Antibody substitutions against a lipoate--protein ligase

The target is lipoate--protein ligase from Sulfolobaceae: MDVFKVNLMLCEKVFRSKQGKTVILRVYFDGKIEKVEITGDFFADEKDLEMLEKYLRDLKIPKIEIIGFDPEEILEKIKDCL

The starting Fv, with heavy (HC) and light (LC) chains each numbered sequentially: VH: QVQLQESGPGLVKPSETLSLTCTVSGFSISDDFVHWVRQAPGKGLEWLGVILSVENPNYNTPFTSRLTISVDTSKNQFSLKLSSVTAADTAVYYCARERDPILDHWGQGTLVTVSS VL: EIVLTQSPDFQSVTPKEKVTITCRASQSVFRVLHWYQQKPDQSPKLLIKHATTLESGIPSRFSGSGSGTDFTLTINSLEAEDAATYYCQQSYKEPMTFGQGTKLEIK

Folding the sequences together gives this model.
Amino acid sequence: MDVFKVNLMLCEKVFRSKQGKTVILRVYFDGKIEKVEITGDFFADEKDLEMLEKYLRDLKIPKIEIIGFDPEEILEKIKDCL
Amino acid sequence: QVQLQESGPGLVKPSETLSLTCTVSGFSISDDFVHWVRQAPGKGLEWLGVILSVENPNYNTPFTSRLTISVDTSKNQFSLKLSSVTAADTAVYYCARERDPILDHWGQGTLVTVSS
Amino acid sequence: EIVLTQSPDFQSVTPKEKVTITCRASQSVFRVLHWYQQKPDQSPKLLIKHATTLESGIPSRFSGSGSGTDFTLTINSLEAEDAATYYCQQSYKEPMTFGQGTKLEIK
């Protein structure tokens, strides 16, 4: 996140993907989704992960592949934050 | 309410196969994972493996050649088979439910003694 | 594999005192670390999940702190029923691993 905001609301979800990888999802709010951070024991190209995080701010899934989880699993967990 | 219960023979002869069943209720095997963990008498806890879905187990490395974990979805039963056992496999064996990768519910455990 | 090292291995404590048990991970597990209590002839019982969250039904004298590699379980005002062995456990990365355990006894 290139913008530092005081008092962002944070929702953190920790789960195991259907492929057995640990995923740590952090969603930051300020009236809307400002930032999505995804970390864990999966493999992803940094650019692909940044693209996924950017698309997820709008609840969208880009056409990318990440070894270890399906991007739709992240979308489901983000909805639990809303 | 989540419940897990281990069952199987308490005595197994060396070189034979240890076989255990974990019967579960209170959760869907499509939503949560079941792990096997053991504890030798007076020792710490040792993770054996997990089953992620039918035909998709993950095993702790020392056990990959001897351990089989499986599930029967129609019976809500998980199985553990450990082949070629020795006295070192004497332990209390637990099954445990994982959610949000937390082992939050454990069975009561069953002691398996490997002895002639 | 991720090694969890607990300290101390054993502690004899007086009731009503504060007890601190530490767990150090060989690499970051973020907050994906849990604490269990095990009494003789019983299965492990979850106390603290995700480093700091108290499990439902666990007395508030138990608390957890830490993230990354350094974690602490605290028992404020120890009670006799707290005599047990305590384990930390990480589920961030397979294989799941446990600390070697900390046995608490009452003086």
């Amino acid at each position: 996140m290139d913008v530092f905001k005081v008092n962002l609301m944070l929702c953190e979800k920790v789960f195991r993907s259907k492929q057995g990888k640990t995923v740590i999802l952090r969603v930051y709010f300020d009236g809307k989704i400002e930032k999505v951070e995804i970390t864990g024991d999966f493999f992803a190209d940094e650019k692909d992960l940044e693209m996924l995080e950017k698309y997820l701010r709008d609840l969208k899934i880009p056409k990318i592949e990440i070894i270890g989880f399906d991007p739709e699993e992240i979308l489901e967990k983000i909805k639990d934050c809303l | 309410q989540v419940q897990l219960q281990e069952s199987g023979p308490g005595l197994v002869k060396p070189s034979e196969t240890l076989s255990l069943t974990c019967t579960v209720s209170g959760f869907s095997i499509s939503d949560d994972f079941v792990h096997w963990v053991r504890q030798a008498p007076g020792k710490g806890l040792e993770w054996l493996g997990v089953i992620l879905s039918v035909e998709n187990p993950n095993y702790n490395t020392p056990f990959t050649s001897r351990l089989t974990i499986s599930v029967d979805t129609s019976k809500n039963q998980f199985s553990l088979k450990l082949s070629s056992v020795t006295a070192a496999d004497t332990a209390v064996y637990y099954c445990a439910r994982e959610r949000d990768p937390i082992l939050d519910h454990w069975g009561q455990g069953t002691l398996v003694t490997v002895s002639s | 594999e991720i090694v969890l090292t607990q300290s101390p291995d054993f502690q004899s404590v007086t009731p009503k005192e504060k007890v601190t048990i530490t767990c150090r991970a060989s690499q970051s597990v973020f907050r994906v670390l849990h604490w269990y209590q095990q009494k003789p002839d019983q299965s492990p019982k979850l106390l603290i999940k995700h480093a700091t969250t108290l499990e439902s039904g666990i007395p508030s004298r138990f608390s957890g702190s830490g993230s990354g590699t350094d974690f602490t379980l605290t028992i404020n005002s120890l009670e006799a029923e707290d005599a047990a062995t305590y384990y930390c456990q990480q589920s961030y990365k397979e294989p799941m691993t446990f600390g070697q355990g900390t046995k608490l006894e009452i003086k």

All structures and binding effects here are computed, not measured.

Q: LC Y92 in CDR-L3 lies against target T22, I24, G40 and D41, hydrogen-bonding with T22 and G40. True or false: LC Y92H and the starting design are predicted to bind about equally?

A: False; predicted binding is far worse. No reliable complex emerges, perhaps because histidine is too polar for this patch.

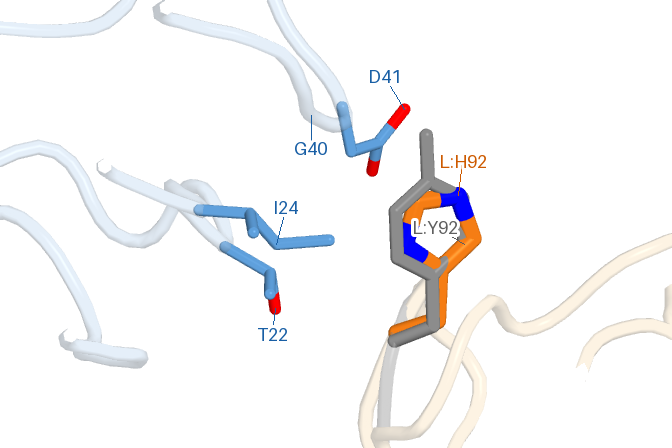
LC Y92H near target T22, I24, G40 and D41, with the old side chain gray, the new one orange and target residues blue. Throughout, dashed lines are the polar contacts of just the one model drawn; the text counts only contacts that most of the models share.

Q: HC N56 in CDR-H2 grazes target K18. After HC N56Y, does predicted binding go down?

A: Yes, sharply. The candidate cannot be placed confidently on the target, which so faint an original contact does not explain.

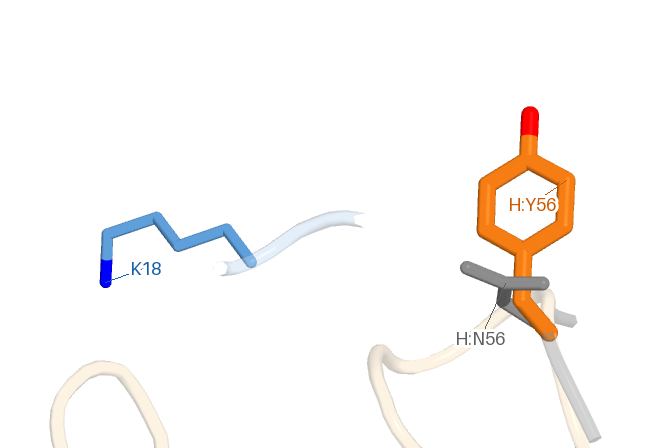
HC N56Y near target K18.

Q: HC P101 in CDR-H3 rests on target V14 and F15. What is the verdict on HC P101A?

A: Highly beneficial, by prediction, and it becomes the running best. Alanine only brushes target V14, F15 and R16, so the gain may come from freeing the loop of proline's rigidity.

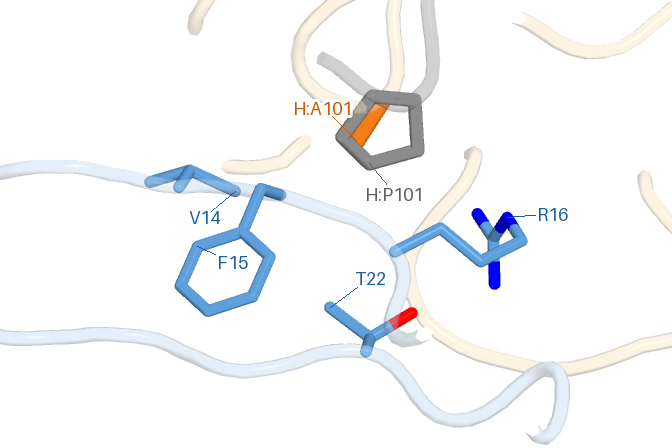
HC P101A near target V14, F15, R16 and T22.

Q: HC N56D puts an acid where asparagine skims target K18. Is it predicted to be affinity-enhancing, affinity-reducing or neutral?

A: Affinity-reducing. Aspartate also hardly reaches the lysine and forms no salt bridge. The contacts leave the decline unexplained.

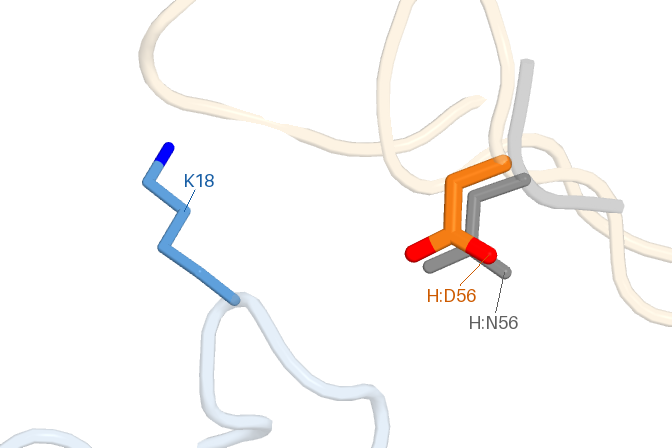
HC N56D near target K18.

Q: HC F33 in CDR-H1 leans on target R16. If we make HC F33Y, do we lose predicted affinity?

A: No, it holds about level, and the running best stands. Tyrosine keeps the packing and adds hydrogen bonds to the backbone of target R16 and S17, which may only repay the cost of shedding water.

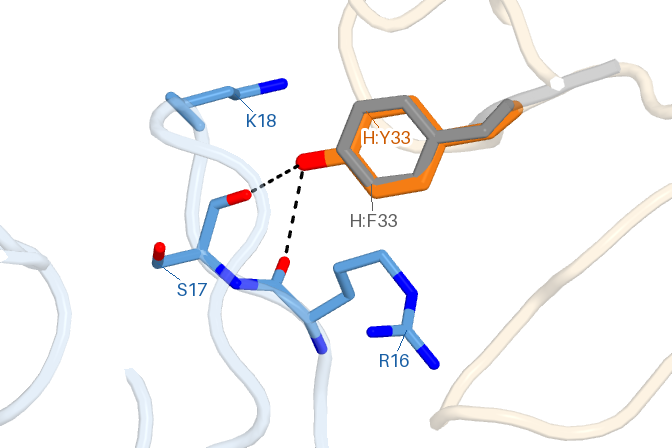
HC F33Y near target R16, S17 and K18.

Q: LC Y92P replaces the tyrosine covering target T22, I24, G40 and D41. True or false: predicted binding roughly matches the running best?

A: False; it is far weaker. Proline keeps only packing against target T22, and losing the wider coverage and hydrogen bonds probably hurts. Among other shifts, HC D100 loses its salt bridge to target K77, and LC R31 nears the like-charged target R26.

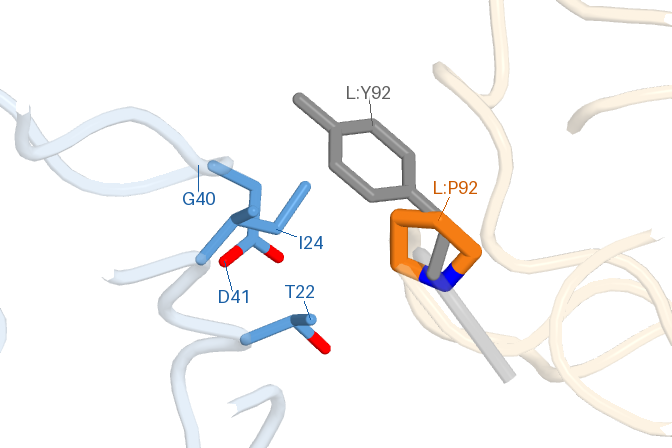
LC Y92P near target T22, I24, G40 and D41.

Q: HC D100 in CDR-H3 forms a salt bridge with target K77. Does HC D100K lower predicted binding?

A: Yes, greatly. No dependable binding geometry is found, plausibly because two lysines repel where opposite charges had paired.

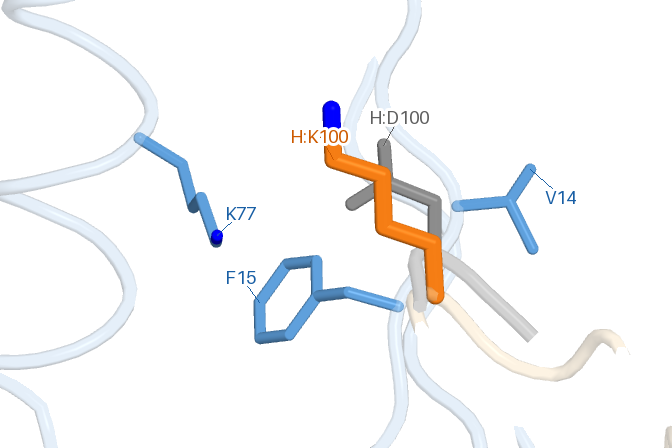
HC D100K near target V14, F15 and K77.

Q: HC E98 in CDR-H3 lies against target R16 and forms a salt bridge with it. What is the verdict on HC E98Q?

A: Severely detrimental in the prediction, with no trustworthy pose. Glutamine is similar in size but neutral, suggesting that the charge matters.

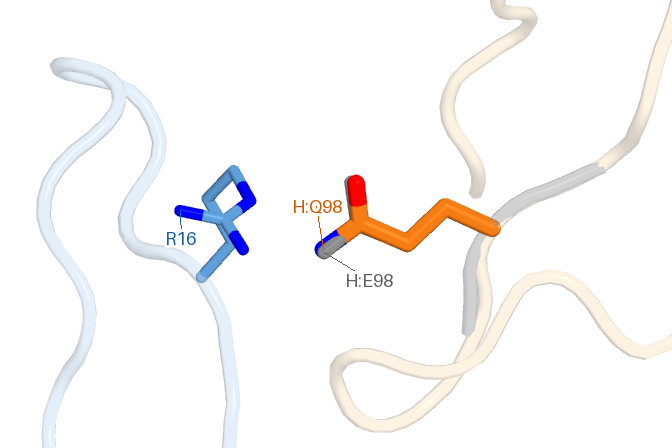
HC E98Q, overlaid on the earlier design's pose, near target R16.

Q: HC F33L replaces the ring beside target R16 with a branched side chain. Does it enhance, reduce or preserve predicted affinity?

A: It reduces it. Leucine scarcely meets the arginine, and LC R31 approaches the like-charged target R26. A flat aromatic face probably suits arginine better.

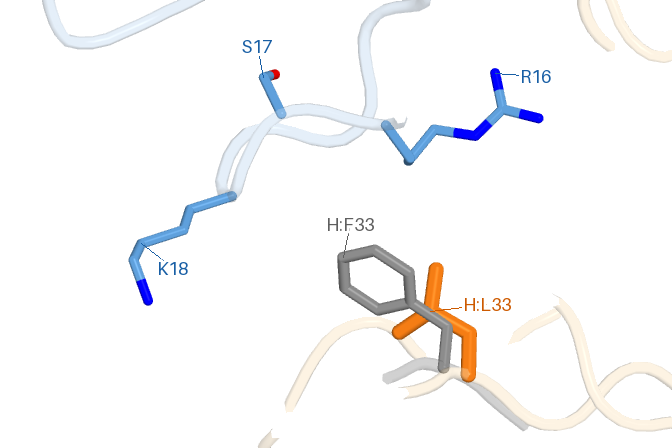
HC F33L near target R16, S17 and K18.

Q: LC Y92Q puts an amide where tyrosine meets target T22, I24, G40 and D41. Do we lose predicted affinity?

A: Yes, it falls steeply, and the complex is left uncertain. As with histidine, a polar side chain seems a poor replacement for tyrosine's broad nonpolar surface.

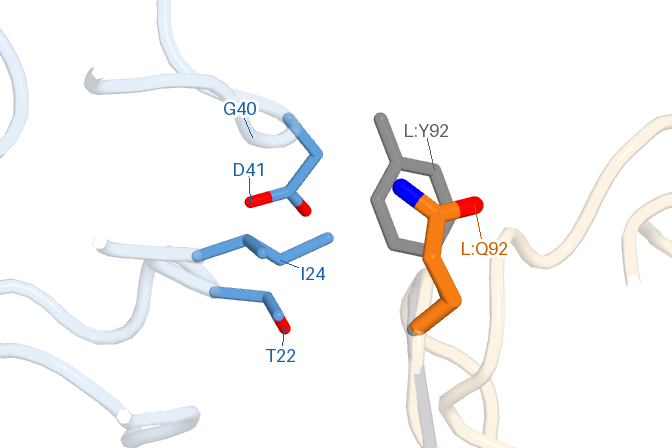
LC Y92Q, overlaid on the earlier design's pose, near target T22, I24, G40 and D41.

Q: LC F30 in CDR-L1 sits against target I24. True or false: LC F30D and the running best are predicted to bind about equally?

A: False; predicted binding improves, and the substitution joins HC P101A in the running best. Aspartate still contacts target I24 and adds a salt bridge to target R26, the likely source of the gain. Other contacts shift too: HC A101 settles against target R16, LC V32 against target T22, and LC K93 against target D41.

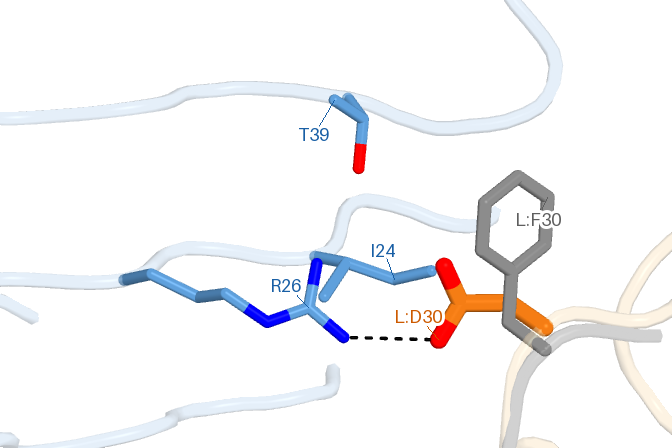
LC F30D near target I24, R26 and T39.

Q: LC Y92 now rests on target I24, G40 and D41, still hydrogen-bonding with T22 and G40. After LC Y92L, does predicted binding drop?

A: No, it stays about level, and tyrosine is retained. Leucine packs against target T22 and keeps the backbone hydrogen bond there, though tyrosine's other contacts go, as does the bridge from HC D100 to target K77. A bulky hydrophobic residue with an ordinary backbone may suffice, although this candidate also carries LC D30, unlike the earlier ones at this position.

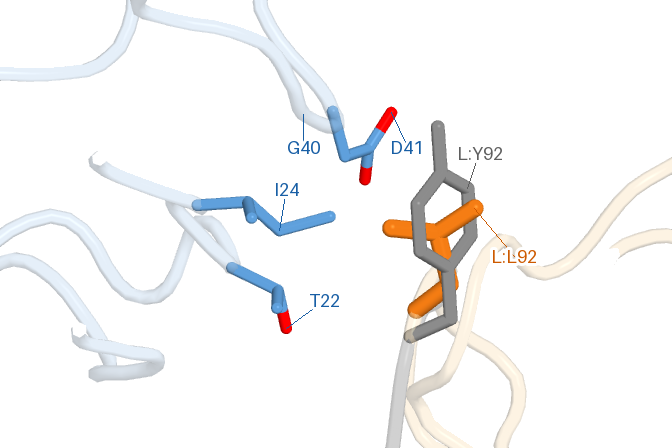
LC Y92L near target T22, I24, G40 and D41.

Q: LC K93 in CDR-L3 lies against target D41. What is the verdict on LC K93R?

A: Detrimental to predicted binding. Arginine keeps that contact, but HC A101 and LC E94 lose their packing against target R16, and LC V32 against target T22. The bulkier tip may nudge the interface out of position.

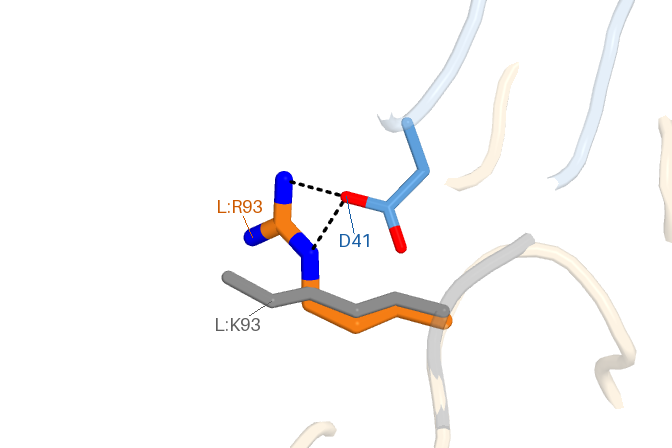
LC K93R near target D41.

Q: LC H50 in CDR-L2 presses on target V14. Is LC H50V predicted to be affinity-enhancing, affinity-reducing or neutral?

A: Affinity-enhancing, and it enters the running best. Valine only grazes target E12 and V14, while HC D100 gains packing against target F15 and LC R31 loses it against target E12. The smaller residue may let CDR-H3 settle closer.

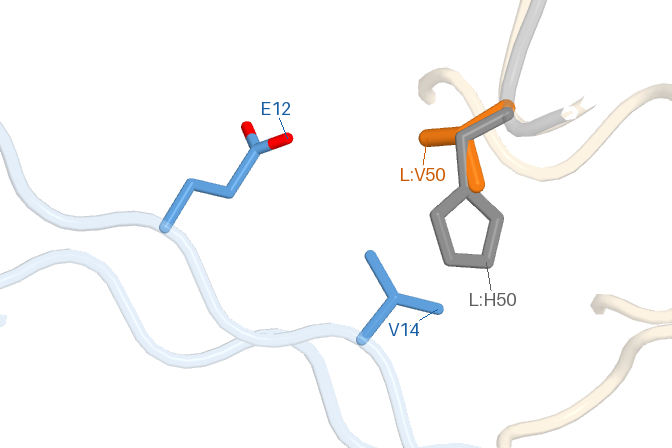
LC H50V near target E12 and V14.

Q: LC K93Y puts a ring where lysine meets target D41. Do we lose predicted affinity?

A: Yes, by a wide margin. Tyrosine still meets that aspartate, but the same packing elsewhere disappears as with arginine. Bulk may again be responsible, with the loss of positive charge beside an acid adding to the cost.

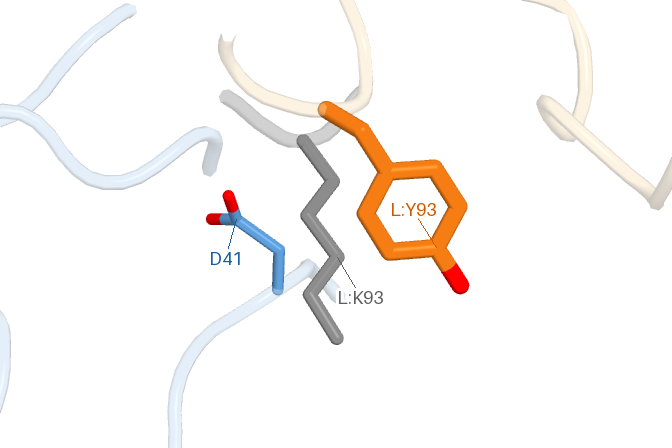
LC K93Y near target D41.

The overall best carries HC P101A, LC F30D and LC H50V, and is predicted to bind far better than the start: VH: QVQLQESGPGLVKPSETLSLTCTVSGFSISDDFVHWVRQAPGKGLEWLGVILSVENPNYNTPFTSRLTISVDTSKNQFSLKLSSVTAADTAVYYCARERDAILDHWGQGTLVTVSS VL: EIVLTQSPDFQSVTPKEKVTITCRASQSVDRVLHWYQQKPDQSPKLLIKVATTLESGIPSRFSGSGSGTDFTLTINSLEAEDAATYYCQQSYKEPMTFGQGTKLEIK

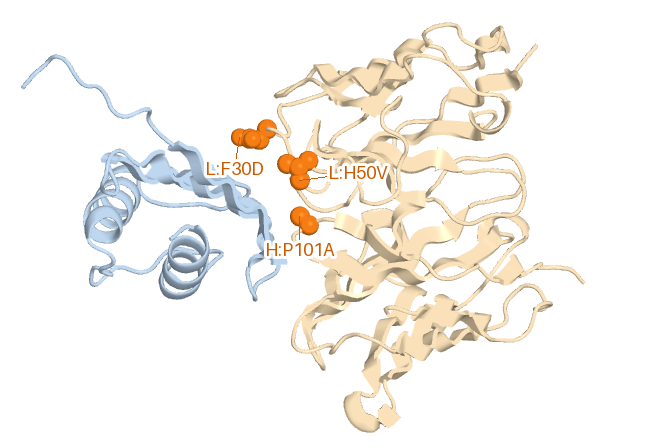
The final complex, with the target pale blue, the binder pale orange and side chains differing from the start as orange spheres.

The predictions favor a binder that answers this target's charges: acids at HC 98 and LC 94 for target R16, at HC 100 for target K77 and at LC 30 for target R26, with LC R31 opposite target E12. They also favor an aromatic ring at HC 33, lysine at LC 93 and asparagine at HC 56. LC V32 and LC Y92 cover the target's strand surface around T22 and I24, with leucine tolerated at LC 92 when LC D30 is present. Smaller residues do well at HC 101 (alanine) and LC 50 (valine).

The predictions argue against neutralizing HC E98, reversing the charge of HC D100, placing histidine, glutamine or proline at LC 92, or enlarging LC K93.